Biochemist: What surface does this 77-residue minibinder cover on its target, a bacterial DUF4258 domain-containing protein?

Target sequence: MEIKYTPHAVERMMQRNISPKEVELLLSKPDGTIQQSMDKFIYFKKIKGRVDNALAAVTVKVESNCFEVITVMVNFEVPQ

Starting binder: GRVVSFEEFLNFPKGKSKEAREAIDFAEELVRNGDTSRKSLRELMRKLEEVKKNDPKLGELLEDILMFFVFPAYFYQ

In silico complex, binder last:
Amino acid sequence: MEIKYTPHAVERMMQRNISPKEVELLLSKPDGTIQQSMDKFIYFKKIKGRVDNALAAVTVKVESNCFEVITVMVNFEVPQ
Amino acid sequence: GRVVSFEEFLNFPKGKSKEAREAIDFAEELVRNGDTSRKSLRELMRKLEEVKKNDPKLGELLEDILMFFVFPAYFYQ
């Protein structure tokens, strides 16, 4: 799996205490996905050990195992 | 994993407040009209600031989601 981070994503990871390892887990084994467009996806996952709700990453999927992470979020919620 | 459409996803934050609904509706309108003007960018940001006044965390989340949805180039500056 190849992951690139925009400067914005790095800033948000620092602000929200999200590690690259957590992003790797999120992208490899997401609980769910939201497709914004053909190549733009939001991945979300409840990460064991975190006290906040789900993590989410807004991405551009370059290839099947190649992602550019645009931003990351904590306390992500979706309708049941 | 679960697959959720973007439209279905947006219904959840729309239900959180009037300000969130207004920001989302405006962003959807900008996409429908192909409007990427600087004036519309400023107006979307103003609406997101209104969301942040009542719910700072929701406002930050919506800013990231809606700004990428309407103005993806913003994230490469």
């Amino acid at each position: 799996m190849e992951i690139k981070y925009t400067p914005h994503a790095v800033e948000r990871m620092m602000q929200r205490n999200i590690s690259p390892k957590e992003v790797e887990l999120l992208l490899s084994k997401p609980d769910g996905t939201i497709q914004q467009s053909m190549d733009k996806f939001i991945y979300f996952k409840k990460i064991k050990g975190r006290v906040d709700n789900a993590l989410a990453a807004v991405t551009v999927k370059v290839e099947s195992n190649c992602f550019e992470v645009i931003t990351v979020m904590v306390n992500f919620e979706v309708p049941q | 994993g679960r697959v959720v459409s973007f439209e279905e996803f947006l219904n959840f934050p729309k239900g959180k407040s009037k300000e969130a609904r207004e920001a989302i509706d405006f962003a959807e309108e900008l996409v429908r009209n192909g409007d990427t003007s600087r004036k519309s960018l400023r107006e979307l940001m103003r609406k997101l600031e209104e969301v942040k006044k009542n719910d700072p965390k929701l406002g930050e989340l919506l800013e990231d989601i809606l700004m990428f949805f309407v103005f993806p180039a913003y994230f490469y500056q």

Structural biologist: It covers a largely hydrophobic face of the target's strands, including I34, I70 and M73, along with a helix bearing H8, R12 and R16 and the C-terminal loop. All structures and binding outcomes here are computed predictions, with no measurements behind them.

Biochemist: Each mutant is compared with the parent sequence, the best binder so far. Binder F12 lies against target E77, V78 and P79. Is F12R harmful or helpful?

Structural biologist: Harmful, the prediction says. Arginine forms a salt bridge with target E77, hydrogen-bonds to its backbone and keeps P79, but loses V78. Those polar links probably don't repay the loss of a ring covering the loop.

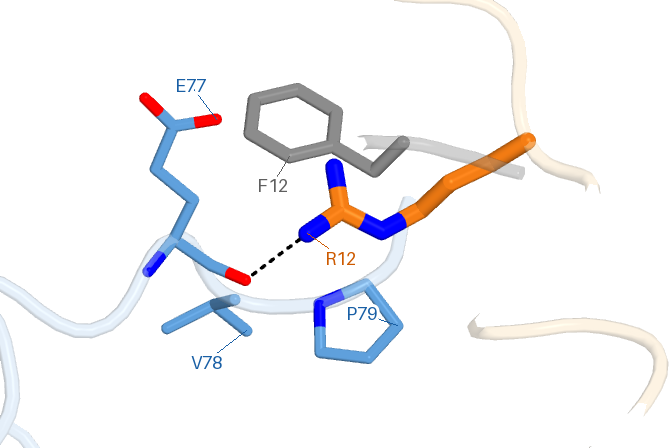
F12R beside target E77, V78 and P79, with the old side chain gray, the new one orange and target residues blue. These views use one predicted model apiece and draw its polar contacts as dashes; the text follows the consensus of the predictions, so the two can differ.

Biochemist: F9, in the binder's first helix, touches target I34 and F76. Is F9V an upgrade or a downgrade?

Structural biologist: A large predicted downgrade. Valine reaches the same partners, but binder F12 loses target P79. A short, beta-branched side chain may fill the space poorly and suit the helix less well.

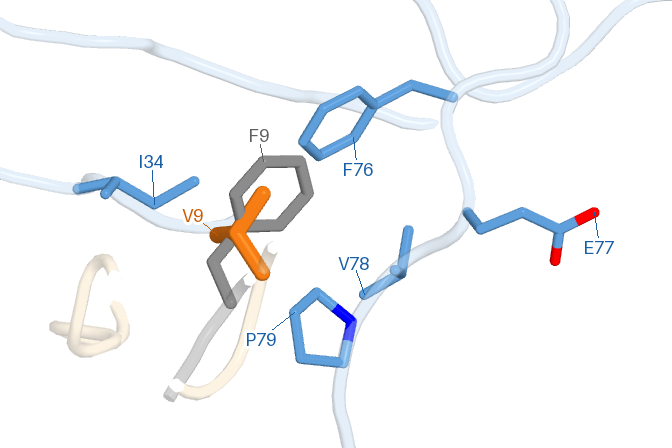
F9V with target I34, F76 and P79.

Biochemist: Binder D64 makes salt bridges with target R12 and R16 and hydrogen bonds with H8 and T71, while binder F75 rests on target H8 and I70. Sort D64N+F75Y: stronger binder, weaker binder or no change?

Structural biologist: Weaker, as modelled. Asparagine touches target T71 and M73 without those polar links, and tyrosine loses H8. The missing charge is a plausible cause, though this mutant doesn't separate the edits.

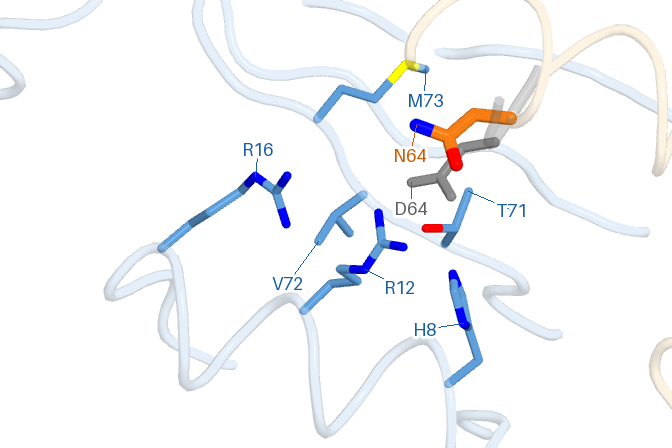
D64N with target H8, R12, R16 and T71.

Biochemist: Binder R2 pairs its backbone with target D31 and T33, hydrogen-bonds to the P79 backbone and touches Q80. Binder F9 meets target I34 and F76. Any binding penalty from R2K+F9L?

Structural biologist: None; it's a predicted bonus, and this becomes the parent sequence. Lysine keeps the hydrogen bonds but leaves target Q80, and leucine retains I34 and F76. Elsewhere, binder V4, L61 and D64 gain target F44, F76 and M73 respectively, though the bond to target H8 goes. The hydrophobic face may settle more snugly, but neither edit can take sole credit.

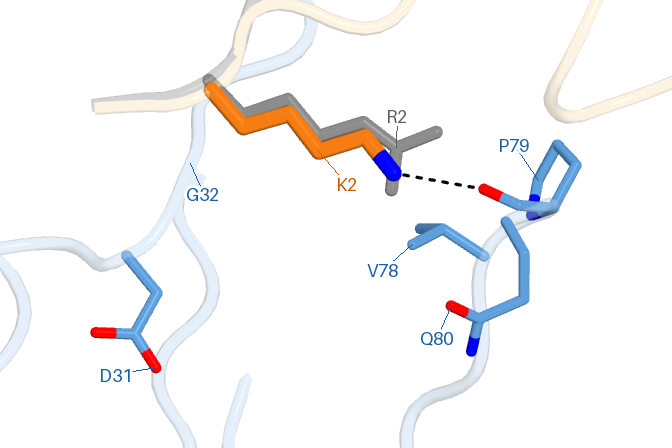
R2K with target D31, P79 and Q80.

Biochemist: Binder F6 covers target I34 and Q36, and binder F12 covers the target's E77 to P79 stretch. Does binding get worse or better with F6I+F12P?

Structural biologist: Far worse, by prediction. The binder can't be placed reliably, so there are no new contacts to describe. Proline may disrupt the first helix, and both edits remove aromatic surface.

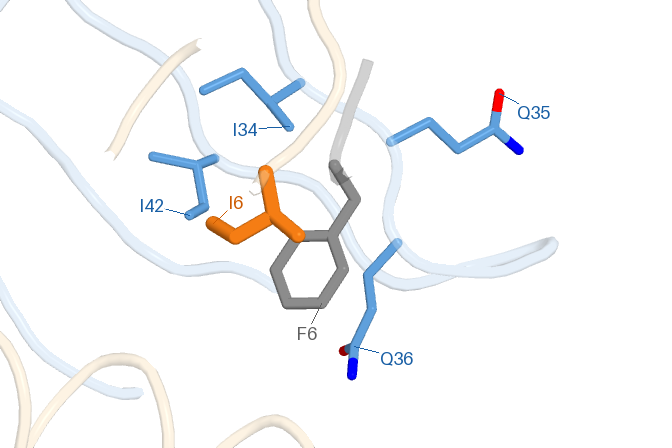
F6I with target I34, Q35, Q36 and I42.

Biochemist: Binder K2 hydrogen-bonds to the target backbone at D31, T33 and P79. True or false: K2Y would boost affinity.

Structural biologist: False; predicted affinity falls sharply. Tyrosine keeps the backbone pairing and touches target F44, but the P79 bond disappears and binder V4 loses its own contact with F44. A flexible, basic side chain seems better at reaching the target's tail.

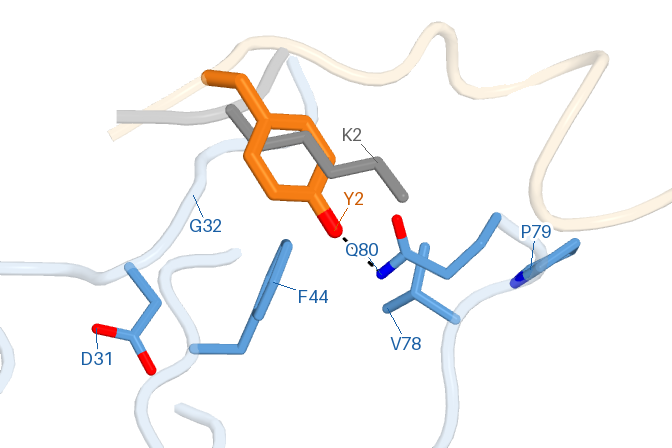
K2Y with target D31, F44 and P79.

Biochemist: Binder F6 sits against target I34 and Q36, and binder F75 now meets target H8, I70 and T71. Is F6T+F75Y harmful or helpful?

Structural biologist: Very harmful, according to the model. Threonine only grazes target I34, Q35 and Q36, and tyrosine loses T71. A small polar residue probably leaves the I34 patch poorly covered, although either edit could contribute.

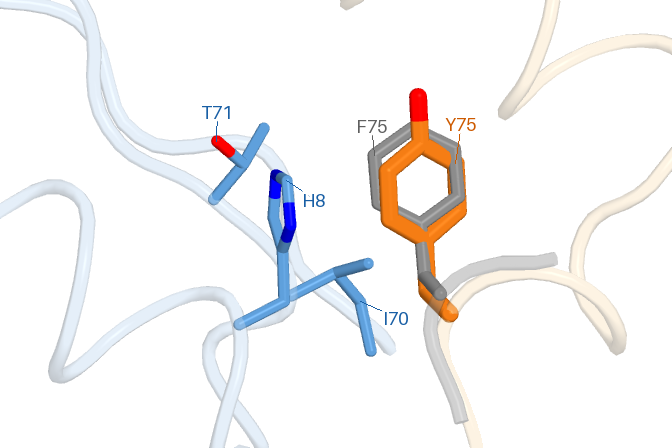
F75Y with target H8, I70 and T71.

Biochemist: Y76, in the binder's fifth helix, contacts target T6, E68 and I70 and hydrogen-bonds to E68. Is Y76F an upgrade or a downgrade?

Structural biologist: A steep computed downgrade. The ring still meets target E68 and I70 and trades T6 for V60, but the hydrogen bond is gone, and some contacts elsewhere lapse. The hydroxyl likely holds this end of the binder in position.

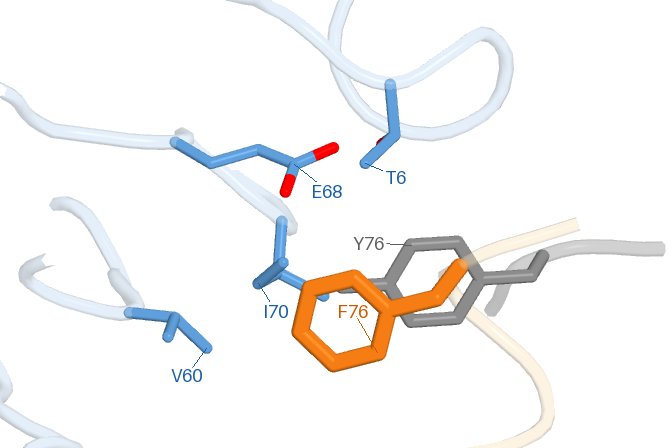
Y76F with target T6, V60, E68 and I70.

Biochemist: Back to binder F6, which spans target I34 and Q36. Where does F6L belong: stronger, weaker or unchanged?

Structural biologist: Much weaker, in the prediction. Leucine keeps only target I34, and binder F12 slips off target V78 and P79. Hydrophobicity alone seems insufficient; the broad ring may help seat the whole helix.

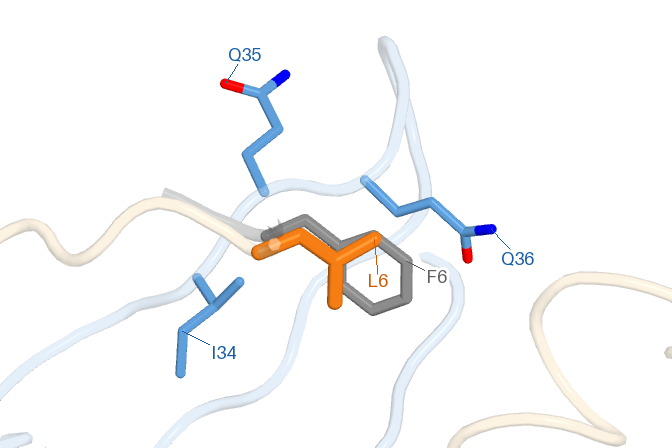
F6L with target I34, Q35 and Q36.

Biochemist: In the parent sequence, D64 forms a salt bridge with target R16, hydrogen-bonds to T71 and touches M73. Any penalty from D64G?

Structural biologist: Yes, a heavy predicted penalty. Glycine merely brushes target M73. It has no side chain to answer the arginine's charge, and its flexibility may also loosen the binder's fourth helix.

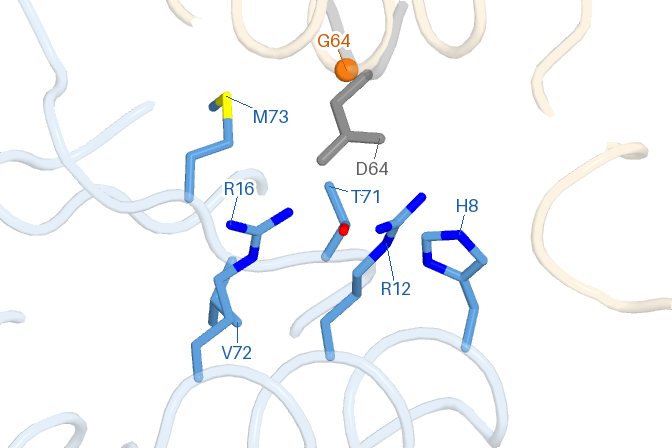
D64G with target R12, R16, T71 and M73.

Biochemist: Binder F69 leans on target Q36. Can you tell me whether binding gets worse or better with F69Y?

Structural biologist: Better, the model suggests, so the edit joins the parent sequence. Tyrosine hardly reaches target Q36, and the contacts don't explain the gain.

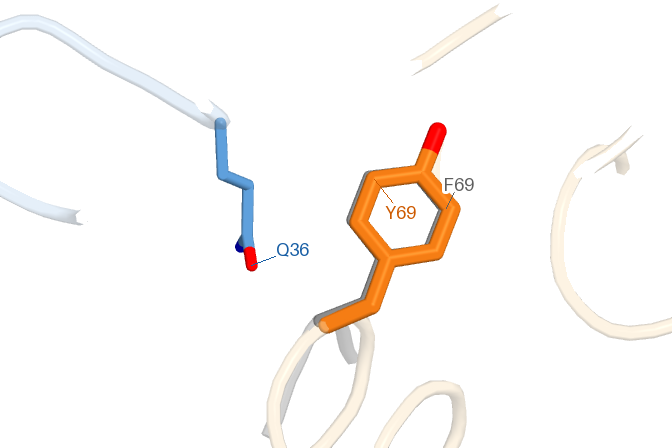
F69Y with target Q36.

Biochemist: Binder D64 now pairs with target R12 and R16, besides meeting T71 and M73. True or false: D64N alone would raise affinity.

Structural biologist: False; computed affinity drops a long way. Asparagine keeps the hydrogen bond to target T71 and the M73 contact but forfeits the salt bridges, and binder E60 picking up target R12 doesn't compensate. Since the shape scarcely changes, charge is the likely requirement.

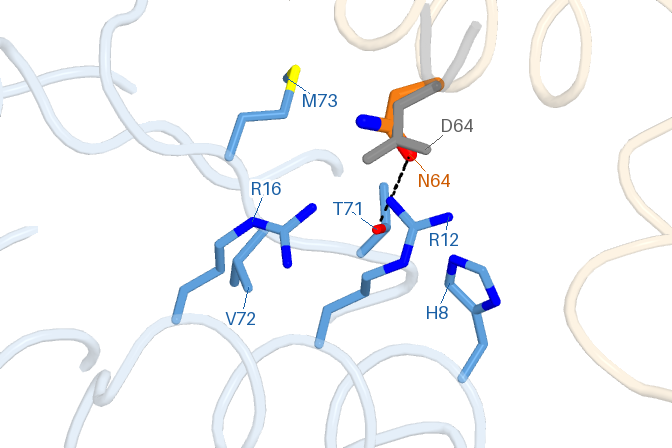
D64N with target R12, R16, T71 and M73.

Biochemist: Binder K57 touches target N75, and binder D64 engages those arginines. Is K57R+D64E harmful or helpful?

Structural biologist: Neither, apparently: predicted binding is about level, and the parent sequence stays. Arginine still touches target N75, while glutamate preserves the aspartate's contacts and adds a hydrogen bond to target H8. That fits a need for negative charge with some tolerance for length, though the edits could offset each other.

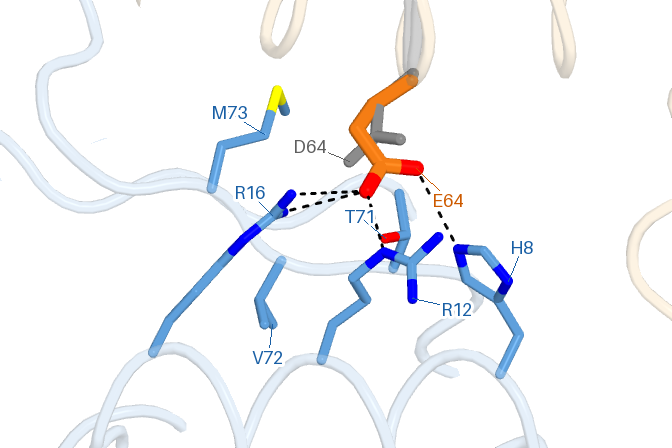
D64E with target H8, R12, R16 and T71.

Biochemist: Binder I65 rests against target M73, and binder Y76 against target T6, E68 and I70. Is I65Y+Y76A an upgrade or a downgrade?

Structural biologist: A major downgrade, as computed. No dependable arrangement of the complex emerges. Alanine removes both ring and hydroxyl, and the new tyrosine may crowd target M73, but their shares of the loss are unknown.

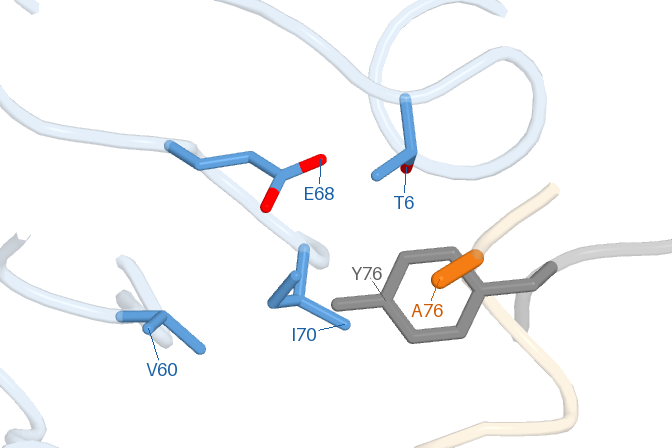
Y76A with target T6, V60, E68 and I70.

Biochemist: Binder F12 still lies along target E77, V78 and P79. Which bin takes F12D: stronger, weaker or no change?

Structural biologist: Weaker, by a wide predicted margin. Aspartate retains only target P79, and binder K16 loses its salt bridge to target E77. Repulsion from that glutamate may add to the cost, but arginine also fares poorly here, suggesting that the nonpolar ring itself matters.

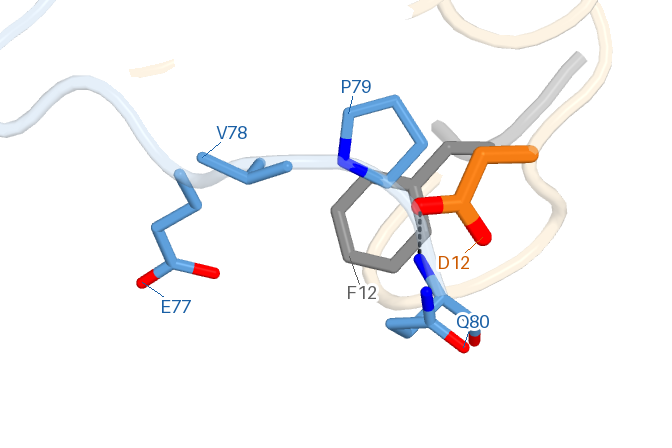
F12D with target E77, V78, P79 and Q80.

Biochemist: Binder F75 contacts target H8, I70 and T71. Any binding penalty from F75Y by itself?

Structural biologist: Yes, a penalty is predicted. Tyrosine holds target H8 and I70 but gives up T71. Perhaps the ring must shift to accommodate a hydroxyl that finds no hydrogen-bond partner on the target.

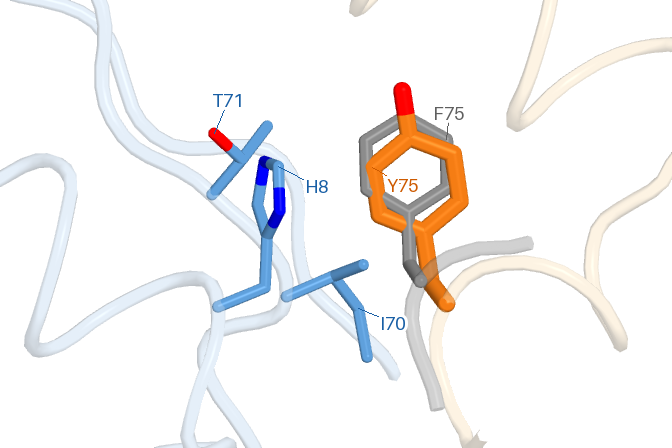
F75Y beside target H8, I70 and T71.

Biochemist: Binder Y76 hydrogen-bonds to target E68 while touching T6 and I70. Does binding get worse or better with Y76L?

Structural biologist: Much worse is the expectation. Leucine contacts only target I70, and binder D64 loses its hydrogen bond to target T71. As with phenylalanine, a purely hydrophobic replacement seems unable to satisfy this partly polar site.

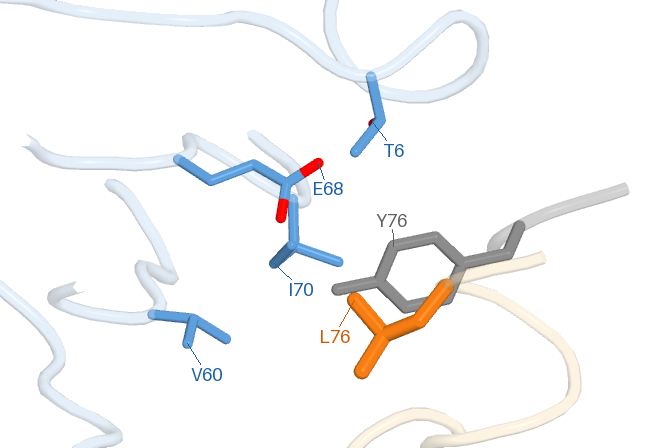
Y76L with target T6, V60, E68 and I70.

Biochemist: L61, in the binder's fourth helix, nestles against target M73, N75 and F76. True or false: L61N would boost affinity.

Structural biologist: True; predicted affinity rises greatly, and the edit is kept. Asparagine stays against target M73 and, though it leaves F76, hydrogen-bonds to the backbone of V74 and N75. Its amide probably satisfies polar backbone groups that leucine can only cover.

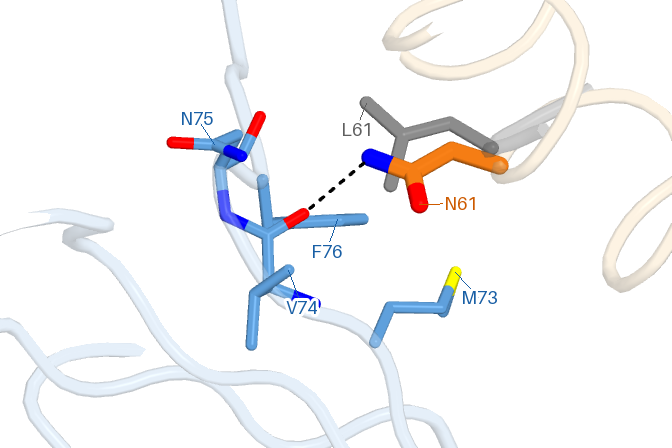
L61N with target M73, V74, N75 and F76.

Biochemist: Which sequence comes out best overall?

Structural biologist: The one carrying R2K+F9L+L61N+F69Y. It is predicted to bind far better than the starting binder, with a confidently modelled interface.

Final binder: GKVVSFEELLNFPKGKSKEAREAIDFAEELVRNGDTSRKSLRELMRKLEEVKKNDPKLGENLEDILMFYVFPAYFYQ

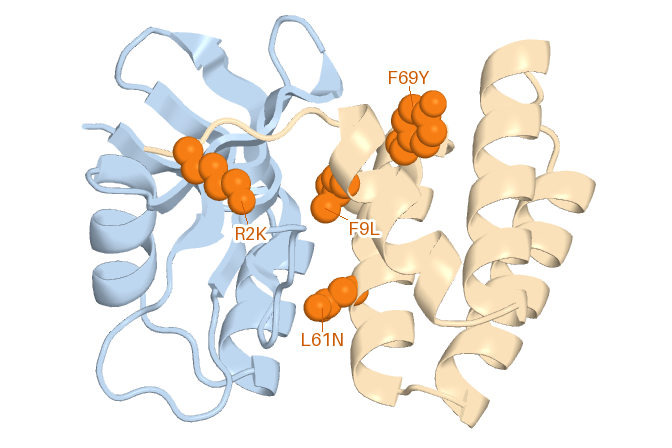
The whole final complex, with the target pale blue, the binder pale orange and side chains that differ from the start as orange spheres.

Biochemist: So what does this target want from a binder?

Structural biologist: The predictions favor well-fitted hydrophobic cover with precisely placed polar groups. At one end, binder K2 and V4 pair backbones with the target strand at D31 and T33. Binder F6 and L9 cover target I34, and binder F12 lies along the target's tail beside the salt bridge from binder K16 to target E77. Lysine at binder position 2 and leucine at 9 are supported only as a pair.

Along the binder's fourth helix, the predictions favor an amide at 61 for the target's loop backbone and a carboxylate at 64 for its arginines. Binder I65 and F68 supply hydrophobic contact with the strands, though neither is varied alone, and tyrosine is preferred at 69 for unclear reasons. In the fifth helix, position 75 does better with phenylalanine, while 76 wants tyrosine, whose hydroxyl reaches target E68.

On the binder, the predictions argue against tyrosine at 2 or 75, smaller side chains at 6, valine at 9, either charge at 12, a neutral residue at 64 and removing the hydroxyl at 76.